# Designing a minibinder for a ParA family protein

The target is a ParA family protein from Pseudomonadota.

Target sequence: MAYIVTITNQKGGCGKTTVAMGLAGTLGLRGHKVLVVDADVQATASRWAFAAEEGKPFPATVTGLAAAGSKLHQQVRKYVGDYDYIVIDTPPAVESSAPQSALLISDLAMMPVIPSPPDLWAAQGILRLIQAAQVVNDQLEALLLPNMVPRTVLGREALEALDAFELPVFETGLGQRTAYREASISGVAIQALGRRASQATMELDALSDEVERRAA

Starting binder: MYLFSDGNVVWASFPDPSGEVQYIVVKVDDEDDVEEIMEIIEEEYEEYEEAIEDSEDEMEVFRRMFRKIYRKLKRLLKKSRNAVLYVSGLPSLQ

Predicted starting complex, target first:
């Protein structure tokens, strides 16, 4: 049965698709059978995979389920016997019922946040969403993922502020890196960019280690 | 408003006038109650939509709808031994 990871947040602009494809690509290269469920009408995850060169497919399968809405969990259940991991890229919860549906069947909610004051203020909406989901899915673990982390002293203070929320935080954070955009244009996993993406590769490997330990 | 069910679970998500999303989630003992719960929520939301069009205090109209739904669901579930009712910003019932 697949380990189900849902990438979600209340509002857009937090890097959900980058996280979803970075994680799925890394797990796929590790030999896991991985499905990405693209539940966003913008189809960004699908376009990333479609950019892949013929003969060099993205190392995870991508399927579009944006039309499923509140029935997303029913459609995803059809795949759980066929994959080791299912990574669900959802639209923002303010725009769709797909995140709520995905969380009914998820093992892990991964919630990218940019550690800046406007995005930290949105964390209360994230807490409400997770509290609601955990009432009916008691196996659900939910963690904040610091994303686009600046390396300044101010960035460190913002990361420490995340500890004040009642949700746990991944040990790994993802930096702001051009490698992620380059990979999306080329339709590849981050690791395919070689040494110029070494920092992105290191942080995705660490994140994937955290996910694999939870799936074990 | 997004309203759906899965087995014995009902999930309602309500964008409020401030731009936040509020949630009502119910888990019932008896799946036969699911349809009644969904009807209660739908009827109160329709009343809310009519009331908010003429309102000067949209958040108060929203809160009134939320409290009405809470009271009706609490009454419906009073006889249930293991039902769970979660409402954003209100004490949970178990």
């Amino acid at each position: 049965m697949a380990y189900i990871v849902t990438i979600t947040n209340q509002k857009g602009g937090c890097g959900k698709t980058t996280v979803a494809m970075g994680l799925a690509g890394t797990l796929g290269l590790r030999g896991h059978k991985v499905l990405v469920v693209d539940a966003d009408v913008q189809a960004t995850a699908s376009r990333w995979a479609f950019a892949a060169e013929e003969g060099k497919p993205f190392p995870a399968t991508v399927t579009g389920l944006a039309a499923a809405g509140s029935k997303l969990h029913q459609q995803v259940r059809k795949y759980v016997g066929d994959y080791d991991y299912i990574v669900i890229d959802t639209p923002p919860a303010v725009e769709s019922s797909a995140p709520q549906s995905a969380l009914l069947i998820s093992d892990l909610a991964m919630m990218p946040v940019i550690p800046s004051p406007p995005d930290l203020w949105a964390a209360q909406g994230i807490l409400r969403l997770i509290q609601a989901a955990q009432v009916v899915n008691d196996q659900l673990e939910a963690l904040l993922l610091p994303n686009m982390v600046p390396r300044t002293v101010l960035g460190r203070e913002a990361l420490e502020a995340l500890d004040a929320f009642e949700l746990p935080v991944f040990e790994t954070g993802l930096g702001q890196r051009t490698a992620y955009r380059e990979a999306s244009i080329s339709g590849v996993a981050i690791q395919a960019l070689g040494r110029r993406a070494s920092q992105a590769t290191m942080e995705l490997d660490a994140l994937s280690d955290e996910v694999e330990r939870r799936a074990a | 408003m997004y309203l759906f069910s899965d087995g014995n679970v009902v999930w309602a998500s309500f964008p409020d006038p401030s731009g936040e999303v509020q949630y009502i989630v119910v888990k019932v003992d008896d799946e036969d109650d699911v349809e009644e719960i969904m009807e209660i929520i739908e009827e109160e939301y329709e009343e809310y939509e009519e009331a908010i069009e003429d309102s000067e205090d949209e958040m108060e109209v929203f809160r009134r709808m939320f409290r009405k739904i809470y009271r009706k669901l609490k009454r419906l579930l009073k006889k249930s031994r293991n039902a769970v009712l979660y409402v954003s910003g209100l004490p949970s019932l178990q």

All structures and binding effects here are computed, not measured, and may be mistaken.

## Design 1

Problem: Binder V21, in strand 3, touches target V94 and makes a backbone hydrogen bond to target R128. What does V21->P do?

Solution: Predicted binding holds steady, so the starting binder remains the reference. Proline keeps both contacts and adds target Q10.

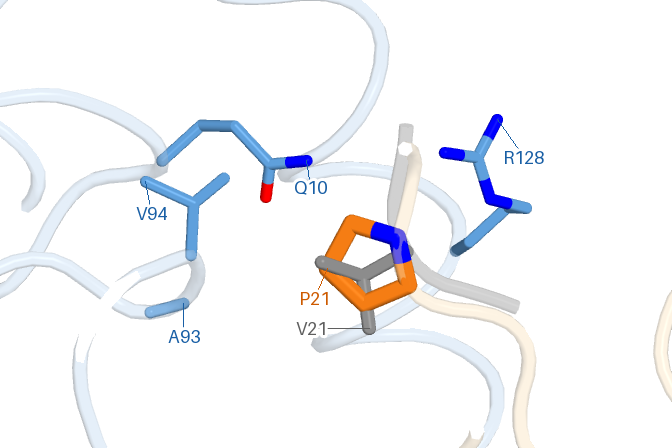
V21->P near target Q10, V94 and R128, with the old side chain gray, the new one orange and target residues blue. In every panel, a dashed line is a polar contact in that particular model; only those that persist from model to model count as bonds in the text.

## Design 2

Problem: Binder D6 engages target H73 and R77, while binder V9 touches target V136 and binder Y86 lies against target Q131, A132 and V135. How do D6->T, V9->M and Y86->L fare?

Solution: Predicted binding is much weaker, and no reliable pose emerges. Losing a charge and an aromatic ring may both matter.

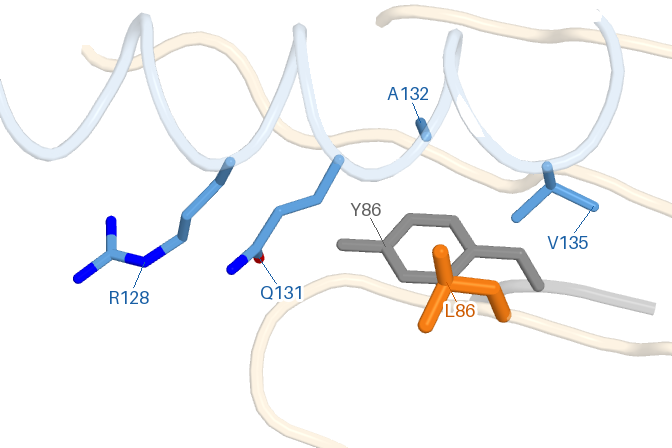
Y86->L beside target Q131, A132 and V135.

## Design 3

Problem: Binder V21 meets target V94, binder Q22 grazes target R128, and binder Y86 hydrogen-bonds to target Q131. What follows from V21->L, Q22->H and Y86->W?

Solution: The set is predicted to be harmless, and the reference stays. Tryptophan loses the hydrogen bond but covers the same residues, suggesting that a broad ring suffices.

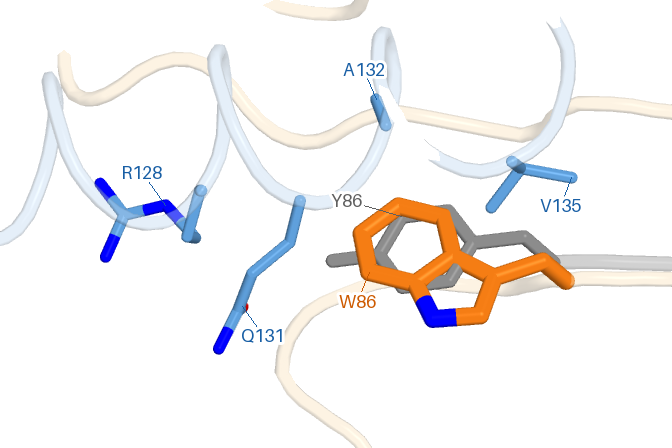
Y86->W beside target Q131, A132 and V135.

## Design 4

Problem: In strand 1, binder D6 hydrogen-bonds to target H73 and forms a salt bridge with target R77. What about D6->G alone?

Solution: It is predicted to weaken binding. Glycine forfeits both bonds, which probably anchor this edge, and may also loosen the strand.

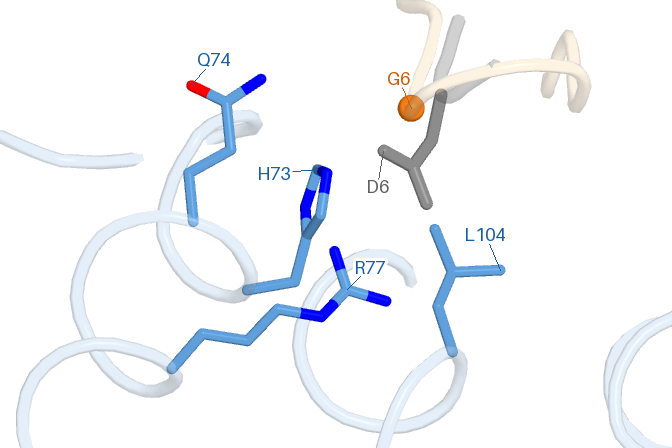
D6->G near target H73 and R77.

## Design 5

Problem: Binder V84, in strand 4, rests on target V135. How does V84->R compare?

Solution: Predicted binding is stronger, making this the reference. Arginine still touches target V135, hydrogen-bonds to its backbone and pairs with target D138. Its length and positive charge probably supply the gain.

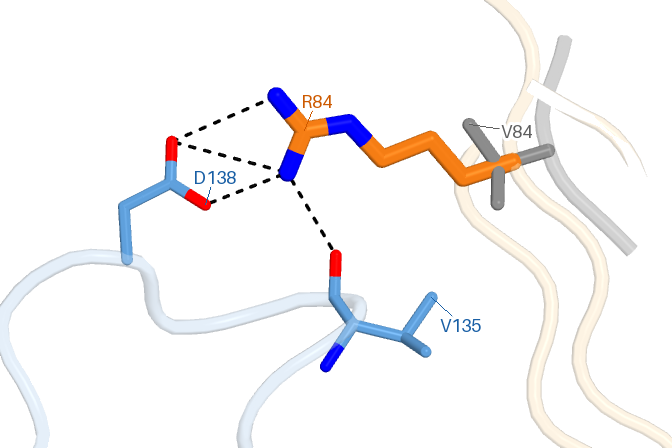
V84->R with target V135 and D138.

## Design 6

Problem: Binder W11, in strand 2, spans target Q100, L104, L129, A132 and A133. What happens with W11->M?

Solution: Predicted binding barely moves, and the change is set aside. Methionine reaches only target Q100 and L104, so the large ring seems dispensable.

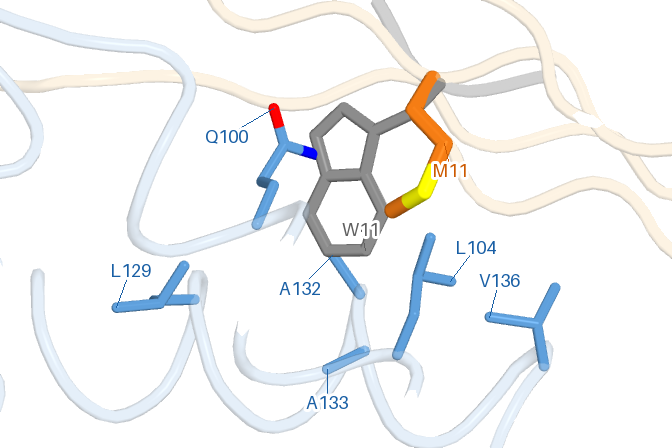
W11->M among target Q100, L104, L129 and A132.

## Design 7

Problem: Binder Y2 lies along target E95, S96 and S97, binder E20 pairs with target R128, and binder Y23 covers target Q100, R128, L129 and A132. What do Y2->D, E20->I and Y23->I do?

Solution: They are computed to be strongly unfavorable. The salt bridge disappears, D2 holds only target S97, and I23 only target L129 and A132. Any of these losses could contribute.

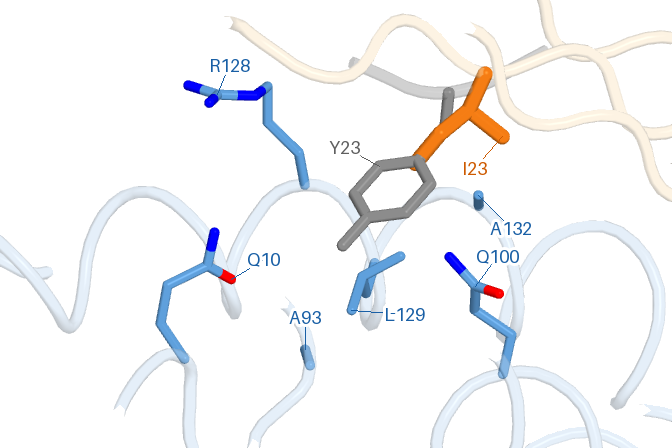
Y23->I near target Q100, R128, L129 and A132.

## Design 8

Problem: Binder K27 touches target V136, binder Y86 covers target Q131, A132 and V135, and binder loop residue S88 brushes target R128. How do K27->Y, Y86->T and S88->V fare?

Solution: This design is far less likely to bind, by the model. Y27 finds no lasting contact, and T86 keeps only target V135. V88 reaches target R128, Q131 and A132, but apparently cannot compensate.

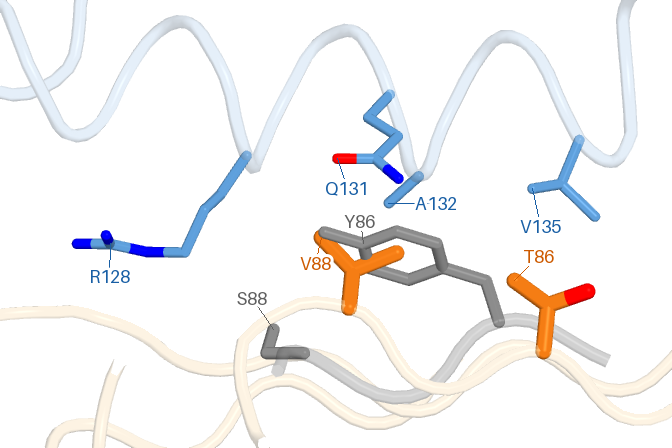
Y86->T and S88->V near target R128, Q131, A132 and V135.

## Design 9

Problem: Binder F4 nestles among target S70, S97, Q100, S101 and L104, while binder Q22 and Y23 both contact target R128. What comes of F4->R, Q22->V and Y23->N?

Solution: The trio is predicted to weaken binding greatly, leaving the pose uncertain. Replacing two interface rings with polar groups plausibly removes much nonpolar packing.

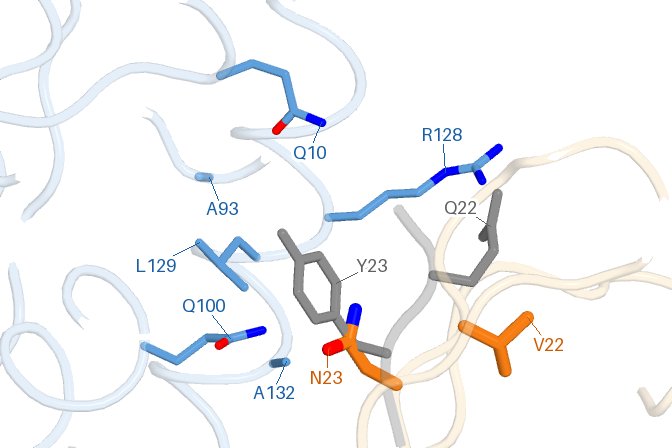
Y23->N and Q22->V near target Q100, R128 and L129.

## Design 10

Problem: Binder W11, Y23 and V25 all touch target A132, with V25 also reaching target V136. What about W11->M, Y23->F and V25->A?

Solution: Together they are computed to be favorable, giving a new reference. F23 preserves tyrosine's packing, and M11 reaches target V136 as A25 withdraws from it. Smaller neighbors may fit together better, though W11->M alone was predicted to be neutral.

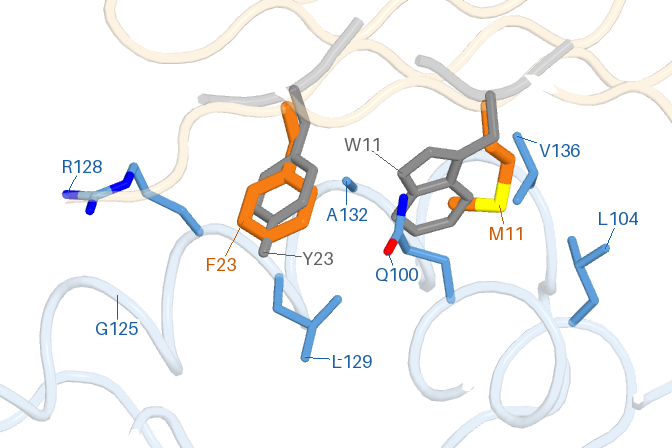
Y23->F and W11->M near target Q100, L104, A132 and V136.

## Design 11

Problem: Binder Q22 hydrogen-bonds to target R128. What does Q22->D do?

Solution: Predicted binding is about equal, so Q22 stays. Aspartate forms a salt bridge, perhaps merely trading one polar contact for another.

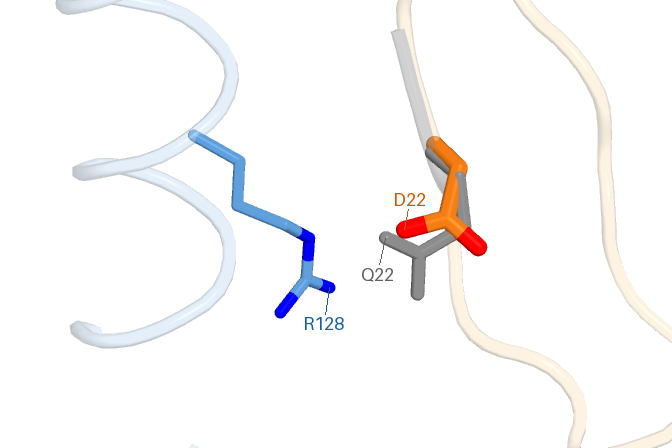
Q22->D beside target R128.

## Design 12

Problem: Binder Y2 bonds to the backbone of target E95, binder F4 fills the patch around target Q100, and binder R71, in helix 2, has no lasting contact. How do Y2->H, F4->L and R71->E compare?

Solution: They are predicted to be harmless and are not kept. H2 touches only target S97, but L4 retains target S70, Q100, S101 and L104, probably preserving enough packing.

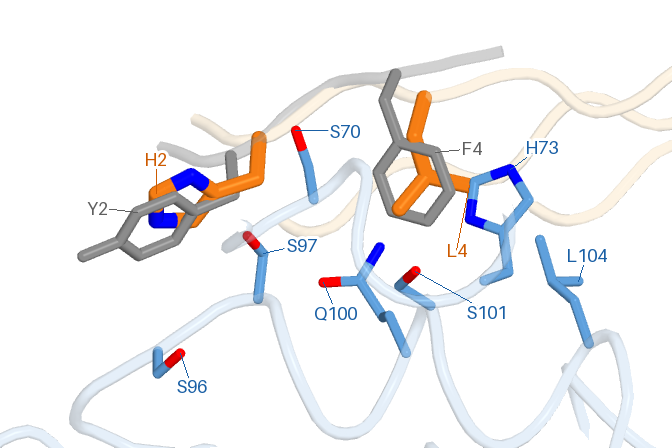
F4->L and Y2->H near target S70, S97, Q100 and L104.

## Design 13

Problem: Binder M11 touches target Q100, L104 and V136, binder F23 spans target Q100, R128, L129 and A132, and binder V26 skims target V136. What follows from M11->L, F23->I and V26->T?

Solution: Predicted binding falls sharply. L11 loses target V136 and I23 loses target Q100. As in design 7, isoleucine may substitute poorly for a flat ring, though neither design isolates it.

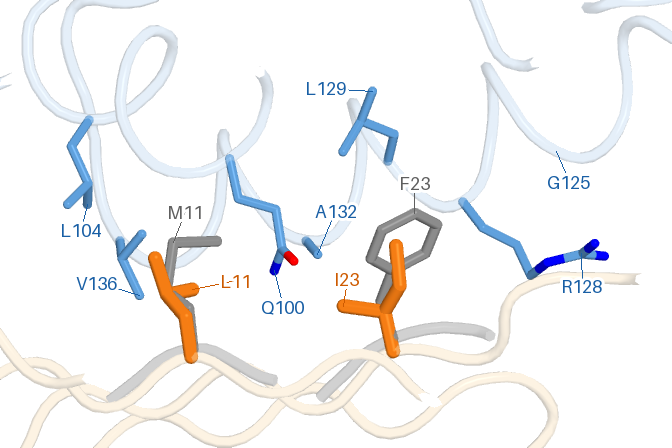
F23->I and M11->L near target Q100, L104 and V136.

## Design 14

Problem: Binder V21 touches target V94, binder F23 lies against target L129, and binder R84 pairs with target D138. What do V21->L, F23->Y and R84->E do?

Solution: The design is about as likely to bind, by the model, and the reference stands. L21 adds target A93, Y23 packs as before, and E84 loses arginine's polar bonds. Given design 5, the other changes may offset that loss.

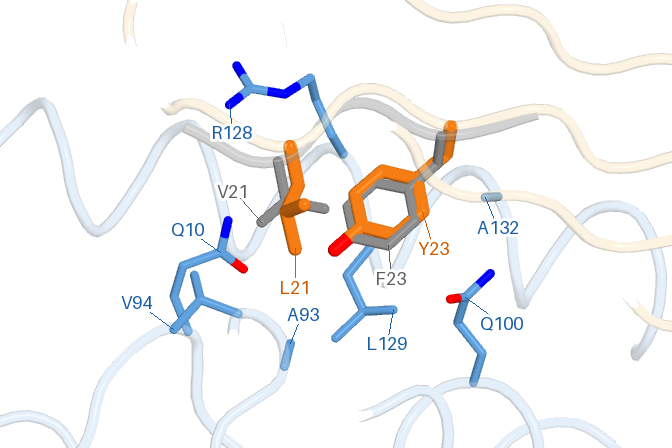
F23->Y and V21->L near target A93, V94 and R128.

## Design 15

Problem: Binder D6 pairs with target R77, binder F23 covers target L129 and its neighbors, and binder L85 grazes target V135. How do D6->N, F23->S and L85->K fare?

Solution: They are predicted to be very harmful, with no dependable pose. Losing both the acid and the ring is a plausible cause.

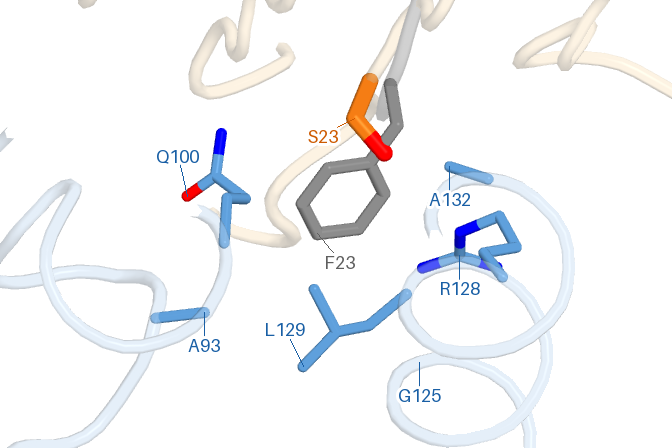
F23->S, laid onto the reference's pose, near target Q100, R128, L129 and A132.

## Design 16

Problem: Binder F4 contacts target H73, S97 and nearby residues, binder V21 meets target V94, and binder loop residue V28 has no stable contact. What about F4->L, V21->L and V28->A?

Solution: Predicted binding is similar, so none is kept. L4 gives up target H73 and S97, while L21 gains target A93. Both sites again appear to accept leucine.

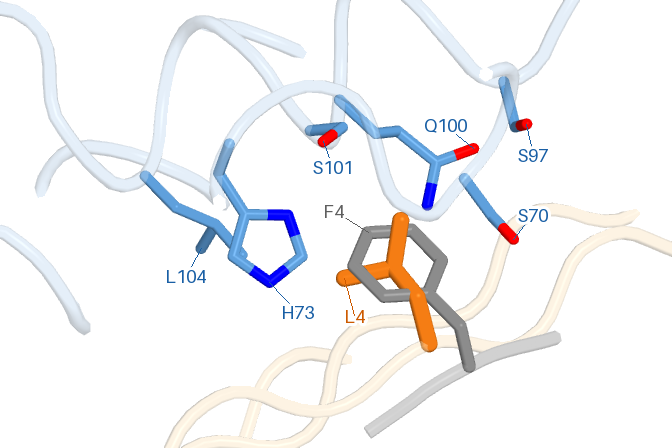
F4->L near target H73, S97, Q100 and L104.

## Design 17

Problem: Binder F23 covers target Q100, R128, L129 and A132, while binder E46 in helix 1 and S92 in a loop make no lasting contact. What comes of F23->Y, E46->A and S92->I?

Solution: They are predicted to strengthen binding, and this becomes the reference. Y23 keeps the same partners, A46 stays clear, and I92 reaches target V135. Binder A12 also gains a backbone hydrogen bond to target Q100. The added nonpolar contact may help, but no change is isolated.

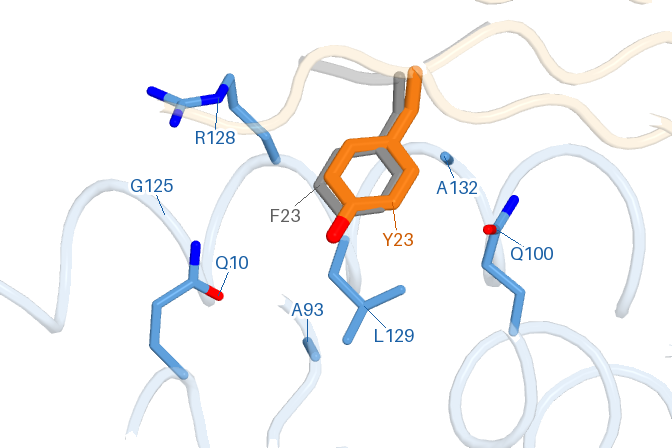
F23->Y near target Q100, R128, L129 and A132.

## What this target wants

Design 17 is the best overall, with a confidently modelled interface and much stronger predicted binding than the start. It carries W11->M, V25->A, E46->A, V84->R and S92->I.

Final binder: MYLFSDGNVVMASFPDPSGEVQYIAVKVDDEDDVEEIMEIIEEEYAEYEEAIEDSEDEMEVFRRMFRKIYRKLKRLLKKSRNARLYVSGLPILQ

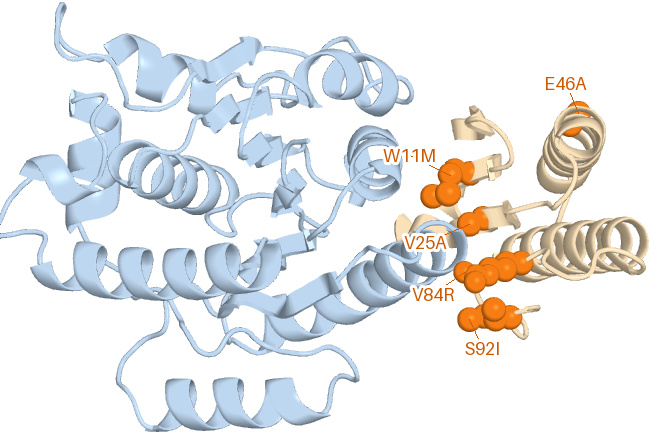
The final complex, with the target pale blue, the binder pale orange and side chains differing from the start as orange spheres.

The predictions favor a binder sheet laid across the target's helices, with an aromatic ring at binder position 23 over target L129 and A132, and another at 86 against target Q131 and V135. Binder position 4 suits phenylalanine or leucine, while 21 accepts several nonpolar residues. Methionine at 11, alanine at 25 and isoleucine at 92 are favored only as parts of combinations.

Around this core, the predictions favor binder D6 facing target R77 and binder R84 reaching target D138, although the arginine is not indispensable. Binder E20 and Q22 offer polar partners to target R128.

They disfavor glycine at binder position 6 and nonaromatic residues at 23 or 86, though those ring losses always came with other changes.